Researcher: The site on glutaredoxin 3 from Alphaproteobacteria mixes greasy side chains, charged ones and exposed backbone. A binder has to cover it while compensating the polar groups it strips of water. Ours is a nanobody.

The target: MQIEIFTGPGCGYCERAKALLTRRGLDFRERDMSDPAVRAEFAERLPRQKAIPQIFIDGAHIGGFEDLEIRLG

The starting nanobody: QVQLVQSGGGLVQAGGSLRLSCAASVRLSSKDYMGWYRQAPGKQRELVADISGDGRTNYADSGKGRFTISRDNAKNTVYLQMNRLKPEDTAVYYCHALLFGDPSLFAWGQGTQVTVSS

The two are predicted to dock like this:
């Protein structure tokens, strides 16, 4: 299971999402939006999204924190 | 809510210049970003330039040395000066703002067409 999460500074839902993944023993790759390369990639992959976090599992876009909660049940 | 209002753009001959403006409805903090992305037909939206609330700039390679981003804090406005324009710069240019926080807020402007003729 390969998990990516787009995050940024001061983002409480991002911290909650990372905490949830950690509690479930799931490794993830954090993509910090303070990096301009990450911002460019976000705009390319998710041009209609207006929030962080955004999560991918095995290359499929899951959504934000609430979507991750539902997925991990 | 963050609203972004763009102005500028249009048709220009190769070698010409244009200045894009984008006014934000809210003040940016030091860690926030405003700037421009562009999207040509059949292409993905790409970052052109952005500037942080504390003035740090970032430029994509495609416009580096030709484009300058700046801001006027009193007007909550950023400017993109585009010089020595090429036909390859033809695209819709979108102003973008990213306000980090809880929640973080993203905003896009309405888009403005820039067309560079040979």
């Amino acid at each position: 299971m390969q998990i990516e999460i787009f995050t940024g500074p001061g983002c409480g839902y991002c911290e909650r999402a990372k905490a949830l993944l950690t509690r479930r023993g799931l490794d993830f790759r954090e993509r910090d939006m303070s990096d301009p390369a990450v911002r460019a990639e976000f705009a390319e992959r998710l041009p209609r999204q207006k929030a962080i976090p955004q999560i991918f599992i095995d290359g499929a876009h899951i959504g934000g924190f609430e979507d991750l909660e539902i997925r991990l049940g | 809510q963050v609203q972004l209002v763009q102005s500028g753009g249009g048709l220009v001959q190769a070698g010409g210049s244009l200045r894009l403006s984008c006014a934000a409805s809210v003040r940016l903090s030091s860690k926030d970003y405003m700037g421009w992305y562009r999207q040509a037909p059949g292409k993905q939206r790409e970052l052109v330039a952005d500037i942080s609330g504390d003035g740090r700039t970032n430029y994509a390679d495609s416009g580096k040395g030709r484009f300058t981003i700046s801001r006027d804090n009193a007007k909550n406005t950023v400017y993109l000066q585009m010089n020595r324009l090429k036909p390859e710069d033809t695209a819709v240019y979108y102003c973008h703002a990213l306000l980090f926080g809880d929640p973080s807020l993203f905003a896009w402007g309405q888009g403005t067409q820039v067309t560079v003729s040979s």

How do they meet?

Modeller: Every structure and binding outcome here is computed, not measured. Numbering runs sequentially along each chain, with no antibody scheme. The binder's CDR3 lays L98, F100 and F106 around target M33, and both phenylalanines also reach target I52. Binder Y33 and D50 engage target R39, while framework residues lean on the same helix at target A40, A43 and E44. Every replacement is in the binder and is made on the incumbent, the best design so far.

Researcher: Would swapping the incumbent for the N58->M variant improve our hit?

Modeller: No, a predicted setback. N58, in CDR2, rests against target P36. Methionine is longer and less polar, but the variant has no reliable pose, so the cause is unclear.

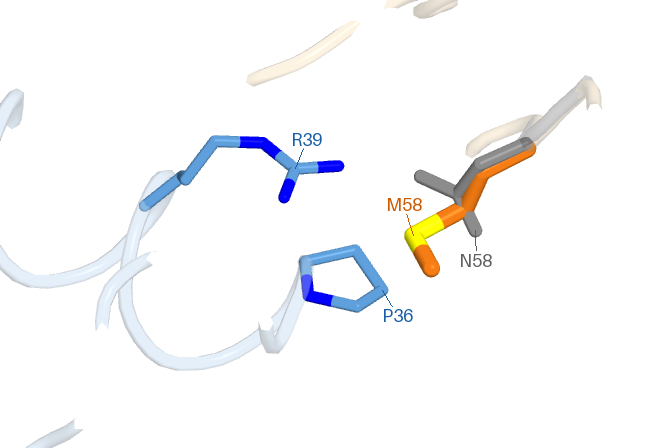
N58->M overlaid on the incumbent's pose, with the old side chain gray, the new one orange, and target P36 and R39 blue. The close-ups each come from a single predicted structure, whose polar contacts are dashed; the description keeps to bonds found in a majority of the models.

Researcher: Briefly: D50->Y/F106->V and binding?

Modeller: Predicted to impair it severely. D50, in CDR2, forms a salt bridge with target R39, and F106 touches target M33, F42, K50, A51 and I52. Tyrosine removes the charge and valine shortens the reach; either could be responsible.

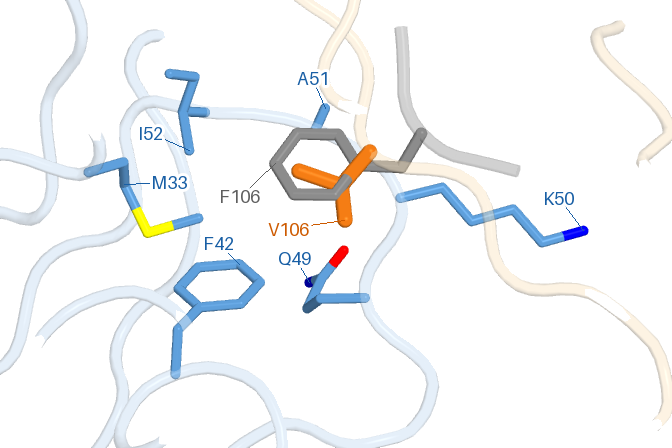
F106->V among target M33, F42, K50 and I52.

Researcher: Is the Y33->I/D50->S/S104->F variant a stronger binder than the incumbent, or a weaker one?

Modeller: A far weaker one, as modelled. Target R39 loses both the CDR1 ring lying against it and its acidic partner, while a bulky ring replaces the CDR3 serine beside target I52. Their effects cannot be separated.

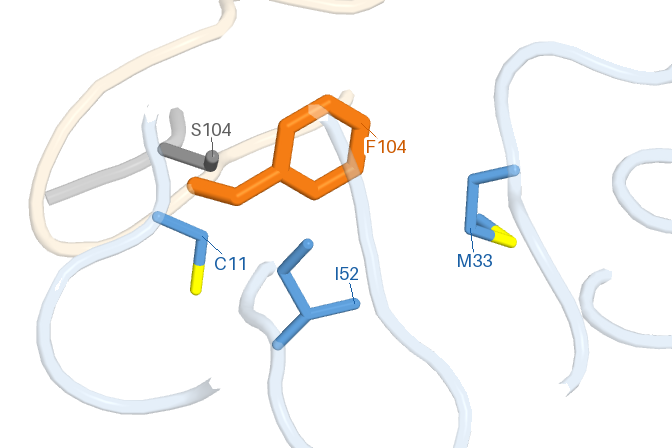
S104->F beside target C11, M33 and I52.

Researcher: Does L98->E improve binding?

Modeller: No, it makes predicted binding much worse. L98 lies against target M33 and R39. An acid near arginine might look attractive, but burying a carboxylate beside methionine probably costs more than any pairing repays.

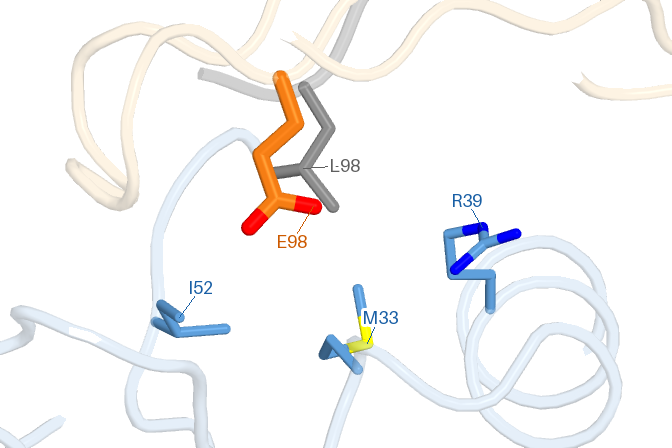
L98->E overlaid on the incumbent's pose, near target M33, R39 and I52.

Researcher: Would the F106->R variant be an upgrade on the incumbent?

Modeller: No, a large computed setback, with no dependable bound arrangement. Arginine brings positive charge to where the ring meets target M33, F42 and K50, and those nonpolar and positive neighbours plausibly disfavor it.

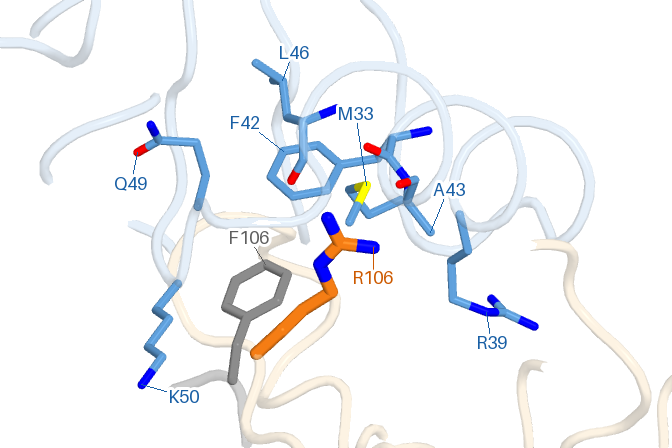
F106->R overlaid on the incumbent's pose, near target M33, R39, F42 and K50.

Researcher: In short, Y33->H and binding?

Modeller: Expected to impair it. Histidine offers a smaller, more polar ring than tyrosine, and may make a poorer surface for target R39 to lie against.

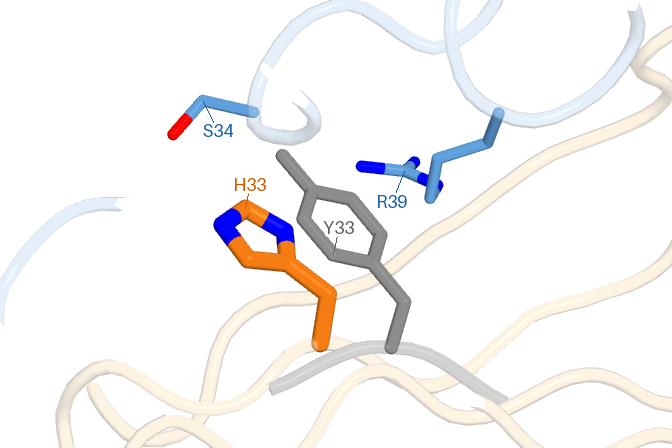
Y33->H beside target S34 and R39.

Researcher: Which describes the F100->D variant, stronger than the incumbent or weaker?

Modeller: Much weaker, by prediction. F100 spans target G8, P9, M33 and I52, a largely nonpolar patch. Aspartate is probably too short to cover it and too costly to dehydrate there.

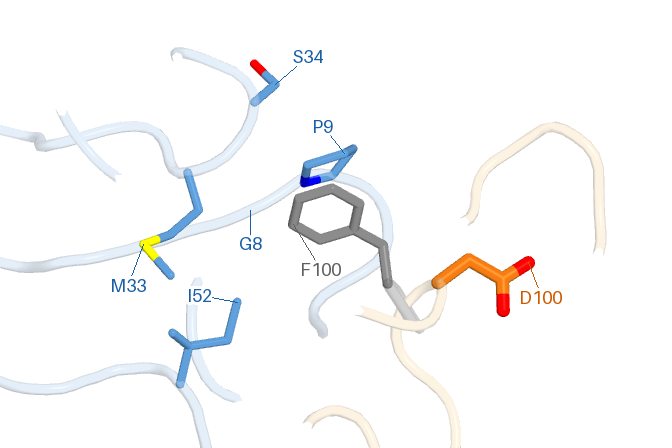
F100->D overlaid on the incumbent's pose, near target G8, P9, M33 and I52.

Researcher: Does L98->G/G101->Y help binding?

Modeller: No, modelled binding is far worse. Glycine removes the side chain touching target M33 and R39, and tyrosine adds bulk where binder G101 only grazes target P9, G10 and C11. A cavity, crowding or a reshaped CDR3 could each contribute.

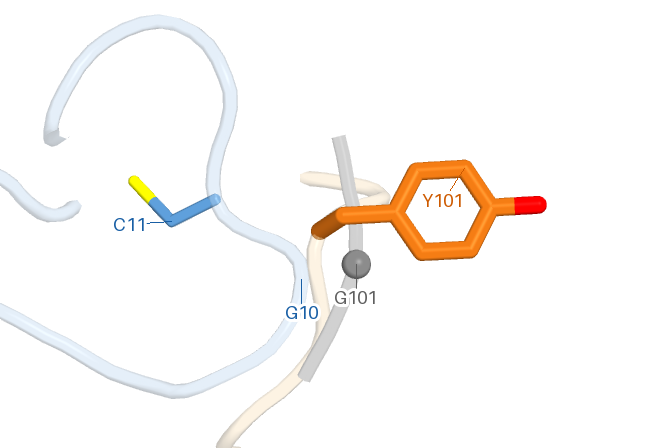
G101->Y overlaid on the incumbent's pose, beside target G10 and C11.

Researcher: Would trading the incumbent for Y33->H/S104->M improve our hit?

Modeller: No, a setback is predicted. The replacements alter the side chains facing target R39 and I52, respectively. Y33->H is already unfavorable alone, so all we learn about the methionine is that it fails to rescue it.

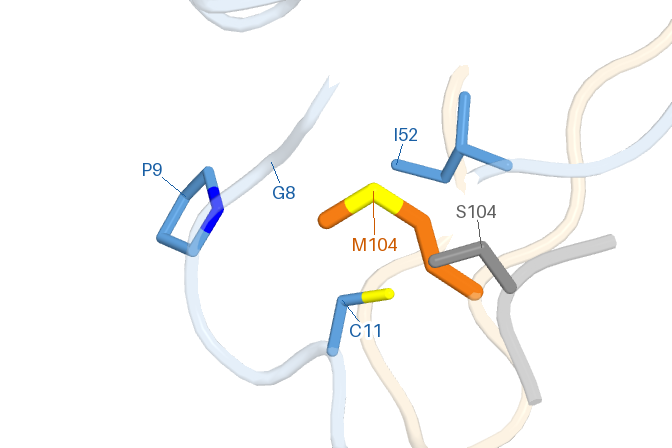
S104->M near target G8, P9, C11 and I52.

Researcher: Briefly: F106->E and binding?

Modeller: Impairs it greatly in the prediction. The ring against target M33, F42 and I52 gives way to an acid, and nearby target K50 apparently cannot compensate. With arginine also faring badly, this position seems to resist either charge.

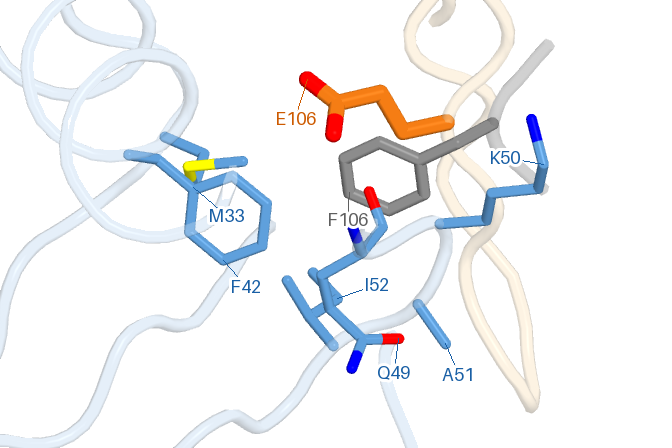
F106->E among target M33, F42, K50 and I52.

Researcher: Is the S104->I variant stronger or weaker than the incumbent?

Modeller: Weaker, as computed. S104 sits against target I52, so a greasy replacement sounds reasonable. A branched side chain may crowd that close approach, though there is no trustworthy pose to confirm it.

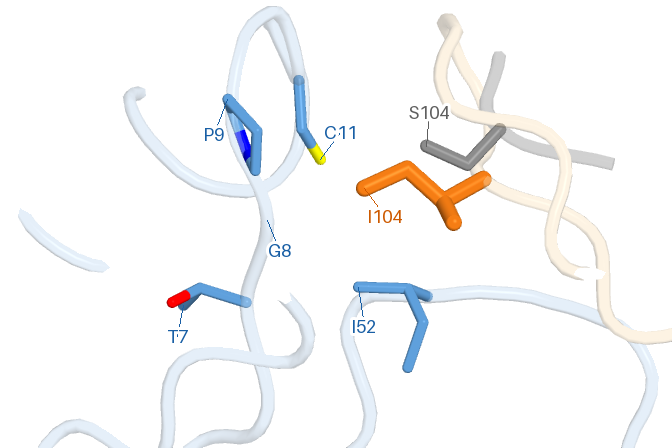
S104->I near target P9, C11 and I52.

Researcher: Does D50->G/N58->Q/F100->Y improve binding?

Modeller: No, it is expected to make binding far worse. It deletes the acid paired with target R39, lengthens the amide beside target P36, and adds a hydroxyl to the ring on target P9 and M33. No single replacement can be blamed.

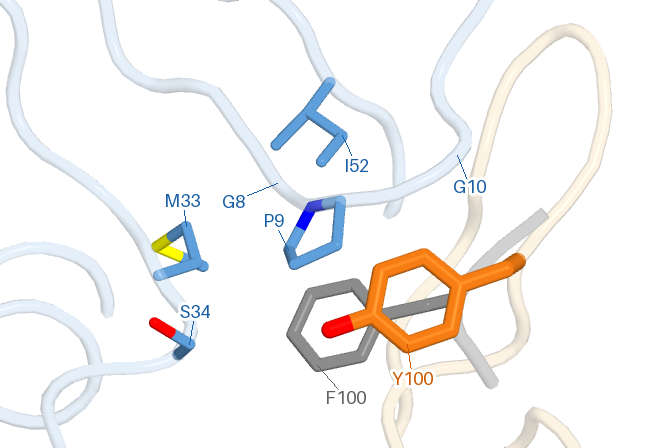
F100->Y near target G8, P9, M33 and I52.

Researcher: Would the F100->L variant serve us better than the incumbent?

Modeller: No, a modelled setback. Leucine stays nonpolar, which suggests that the patch at target G8, P9, M33 and I52 needs the ring's breadth as well as its greasiness. The starting design remains the incumbent.

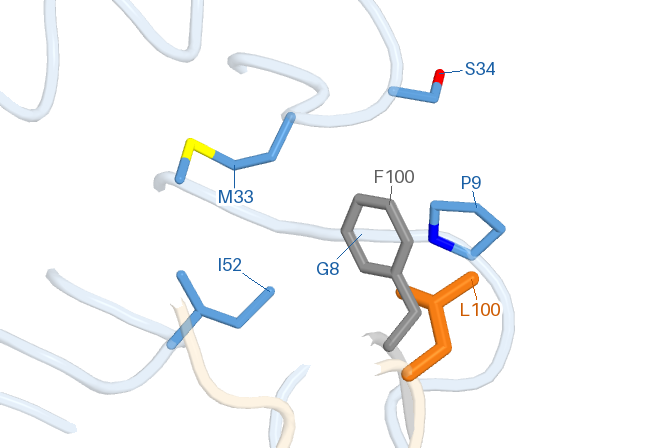
F100->L near target G8, P9, M33 and I52.

Researcher: In short, Y33->F/N58->H/L105->E and binding?

Modeller: Predicted to improve it greatly, and all three carry forward. F33 and H58 keep their predecessors' contacts with target R39 and P36. In CDR3, L105 has no steady partner, whereas E105 brushes target K50, perhaps adding charge attraction.

Next door, binder F106 gains a backbone-to-backbone hydrogen bond with target K50, and binder S104 trades packing against target I52 for a hydrogen bond to its backbone. The loop may be better seated, but the credit belongs to the combination.

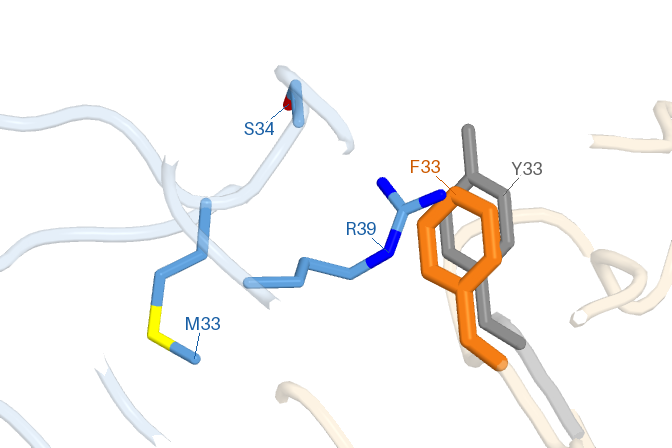
Y33->F beside target M33, S34 and R39.

Researcher: Which describes the F106->Q variant, stronger than this new incumbent or weaker?

Modeller: Stronger, by prediction, and it becomes the incumbent. Glutamine gives up the ring's contacts with target M33, A51 and I52, keeps those with target F42 and K50, and adds hydrogen bonds to the backbone of target L46 and Q49. A neutral amide plausibly satisfies that backbone without burying a charge.

Elsewhere, binder Y37, L98 and S104 gain packing against target A40, F42 and C11, respectively. Y37 and S104 each lose a hydrogen bond, and binder Q44 leaves target E44.

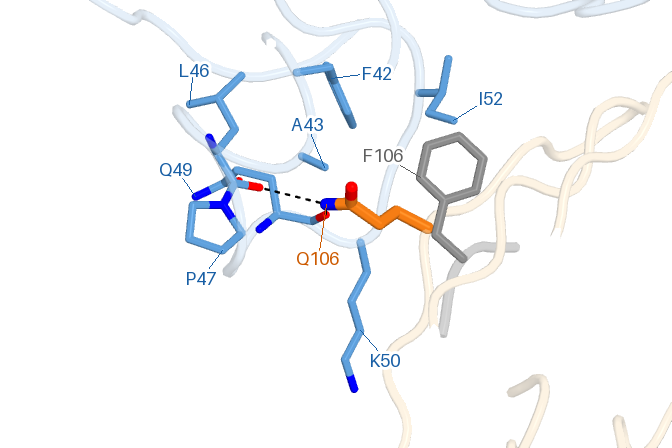
F106->Q among target F42, L46, Q49 and K50.

Researcher: Does F33->W/D50->Y/F100->L improve binding?

Modeller: No, computed binding is far worse, and no convincing pose emerges. Target R39 loses its salt bridge and faces two enlarged side chains, while the ring covering target P9 and M33 disappears. Any of these could matter.

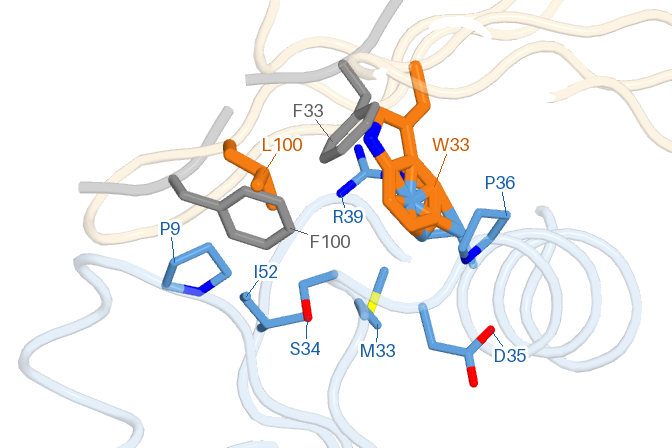
F100->L and F33->W near target P9, M33, P36, R39 and I52.

Researcher: Would swapping the incumbent for the Q106->W variant improve our hit?

Modeller: No, a large predicted setback. Tryptophan retains the contacts with target F42 and K50 and reaches target M33 and R39, but forfeits the hydrogen bonds to target L46 and Q49. The packing recently gained by binder Y37, L98 and S104 also goes, although Y37 recovers its hydrogen bond to the backbone of target R39. Extra bulk seems a poor substitute for well-placed polar bonds.

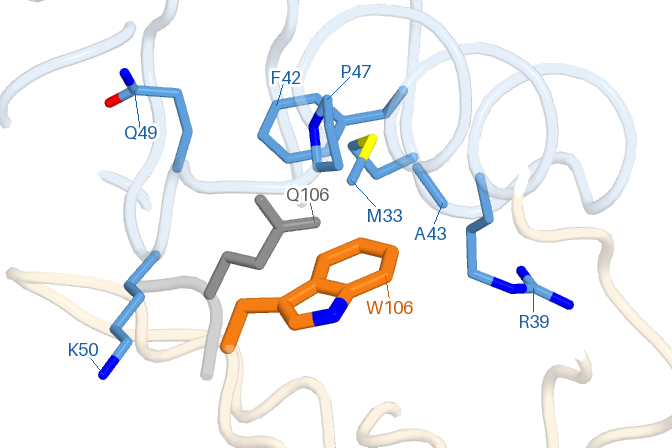
Q106->W among target M33, R39, F42, Q49 and K50.

Researcher: Briefly: F100->L on this incumbent, and binding?

Modeller: Impairs it sharply, as modelled. Leucine still touches target P9 and M33 but misses target G8 and I52. Binder L98 loses target F42, and binder S104 loses target C11 and exchanges its backbone-to-backbone bond with target I52 for a different hydrogen bond. The ring may therefore help position the surrounding loop.

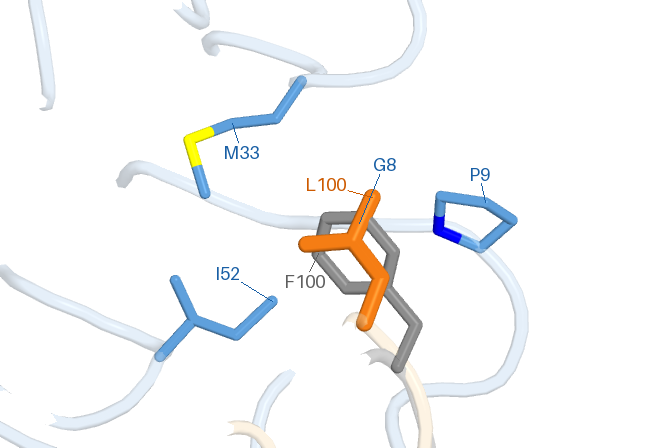
F100->L with target G8, P9, M33 and I52.

Researcher: Is the D102->E/P103->D variant a stronger binder than the incumbent, or a weaker one?

Modeller: A stronger one in the prediction, and both CDR3 replacements are kept. D102 only skims target G12 and Y13, whereas E102, one carbon longer, forms a salt bridge with target R16. P103 rests on target Y13, which D103 scarcely reaches. The new bridge plausibly outweighs the lost packing, but neither replacement is tested alone.

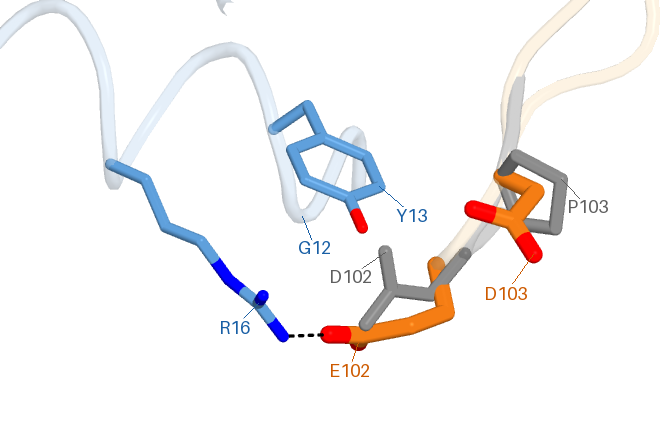
D102->E/P103->D beside target G12, Y13 and R16.

Researcher: Which design comes out best overall?

Modeller: The one carrying Y33->F/N58->H/D102->E/P103->D/L105->E/F106->Q. It is predicted to bind far better than the start, with a confidently modelled interface.

Its sequence: QVQLVQSGGGLVQAGGSLRLSCAASVRLSSKDFMGWYRQAPGKQRELVADISGDGRTHYADSGKGRFTISRDNAKNTVYLQMNRLKPEDTAVYYCHALLFGEDSEQAWGQGTQVTVSS

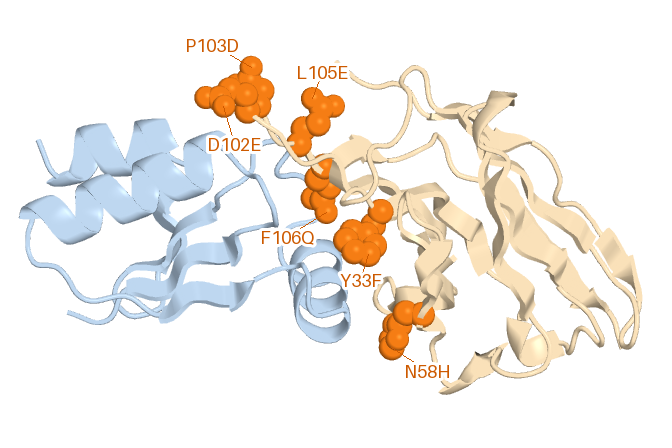
The whole final complex, with the target pale blue, the binder pale orange, and side chains that differ from the start as orange spheres.

Researcher: What does this target want from a binder?

Modeller: The predictions favor a nonpolar centre with polar partners around it. Binder L98 and F100 cover target M33, with the phenylalanine extending to target G8, P9 and I52. A small serine suits binder position 104, where the two backbones meet. At binder position 106, a neutral amide that bonds to target backbone does better than either ring tried.

Around that centre, the favored design sets acids beside the target's bases: binder D50 bridges to target R39, E102 bridges to target R16, and E105 lies against target K50. Binder F33 and H58 supply rings against target R39 and P36. Support for these choices is less direct, since it comes mostly from combined replacements.

The predictions disfavor acids at binder positions 98 and 100, a smaller side chain at 100, and either charge or tryptophan at 106. They also argue against histidine at 33, methionine at 58 and isoleucine at 104, and probably against giving up the acid at 50.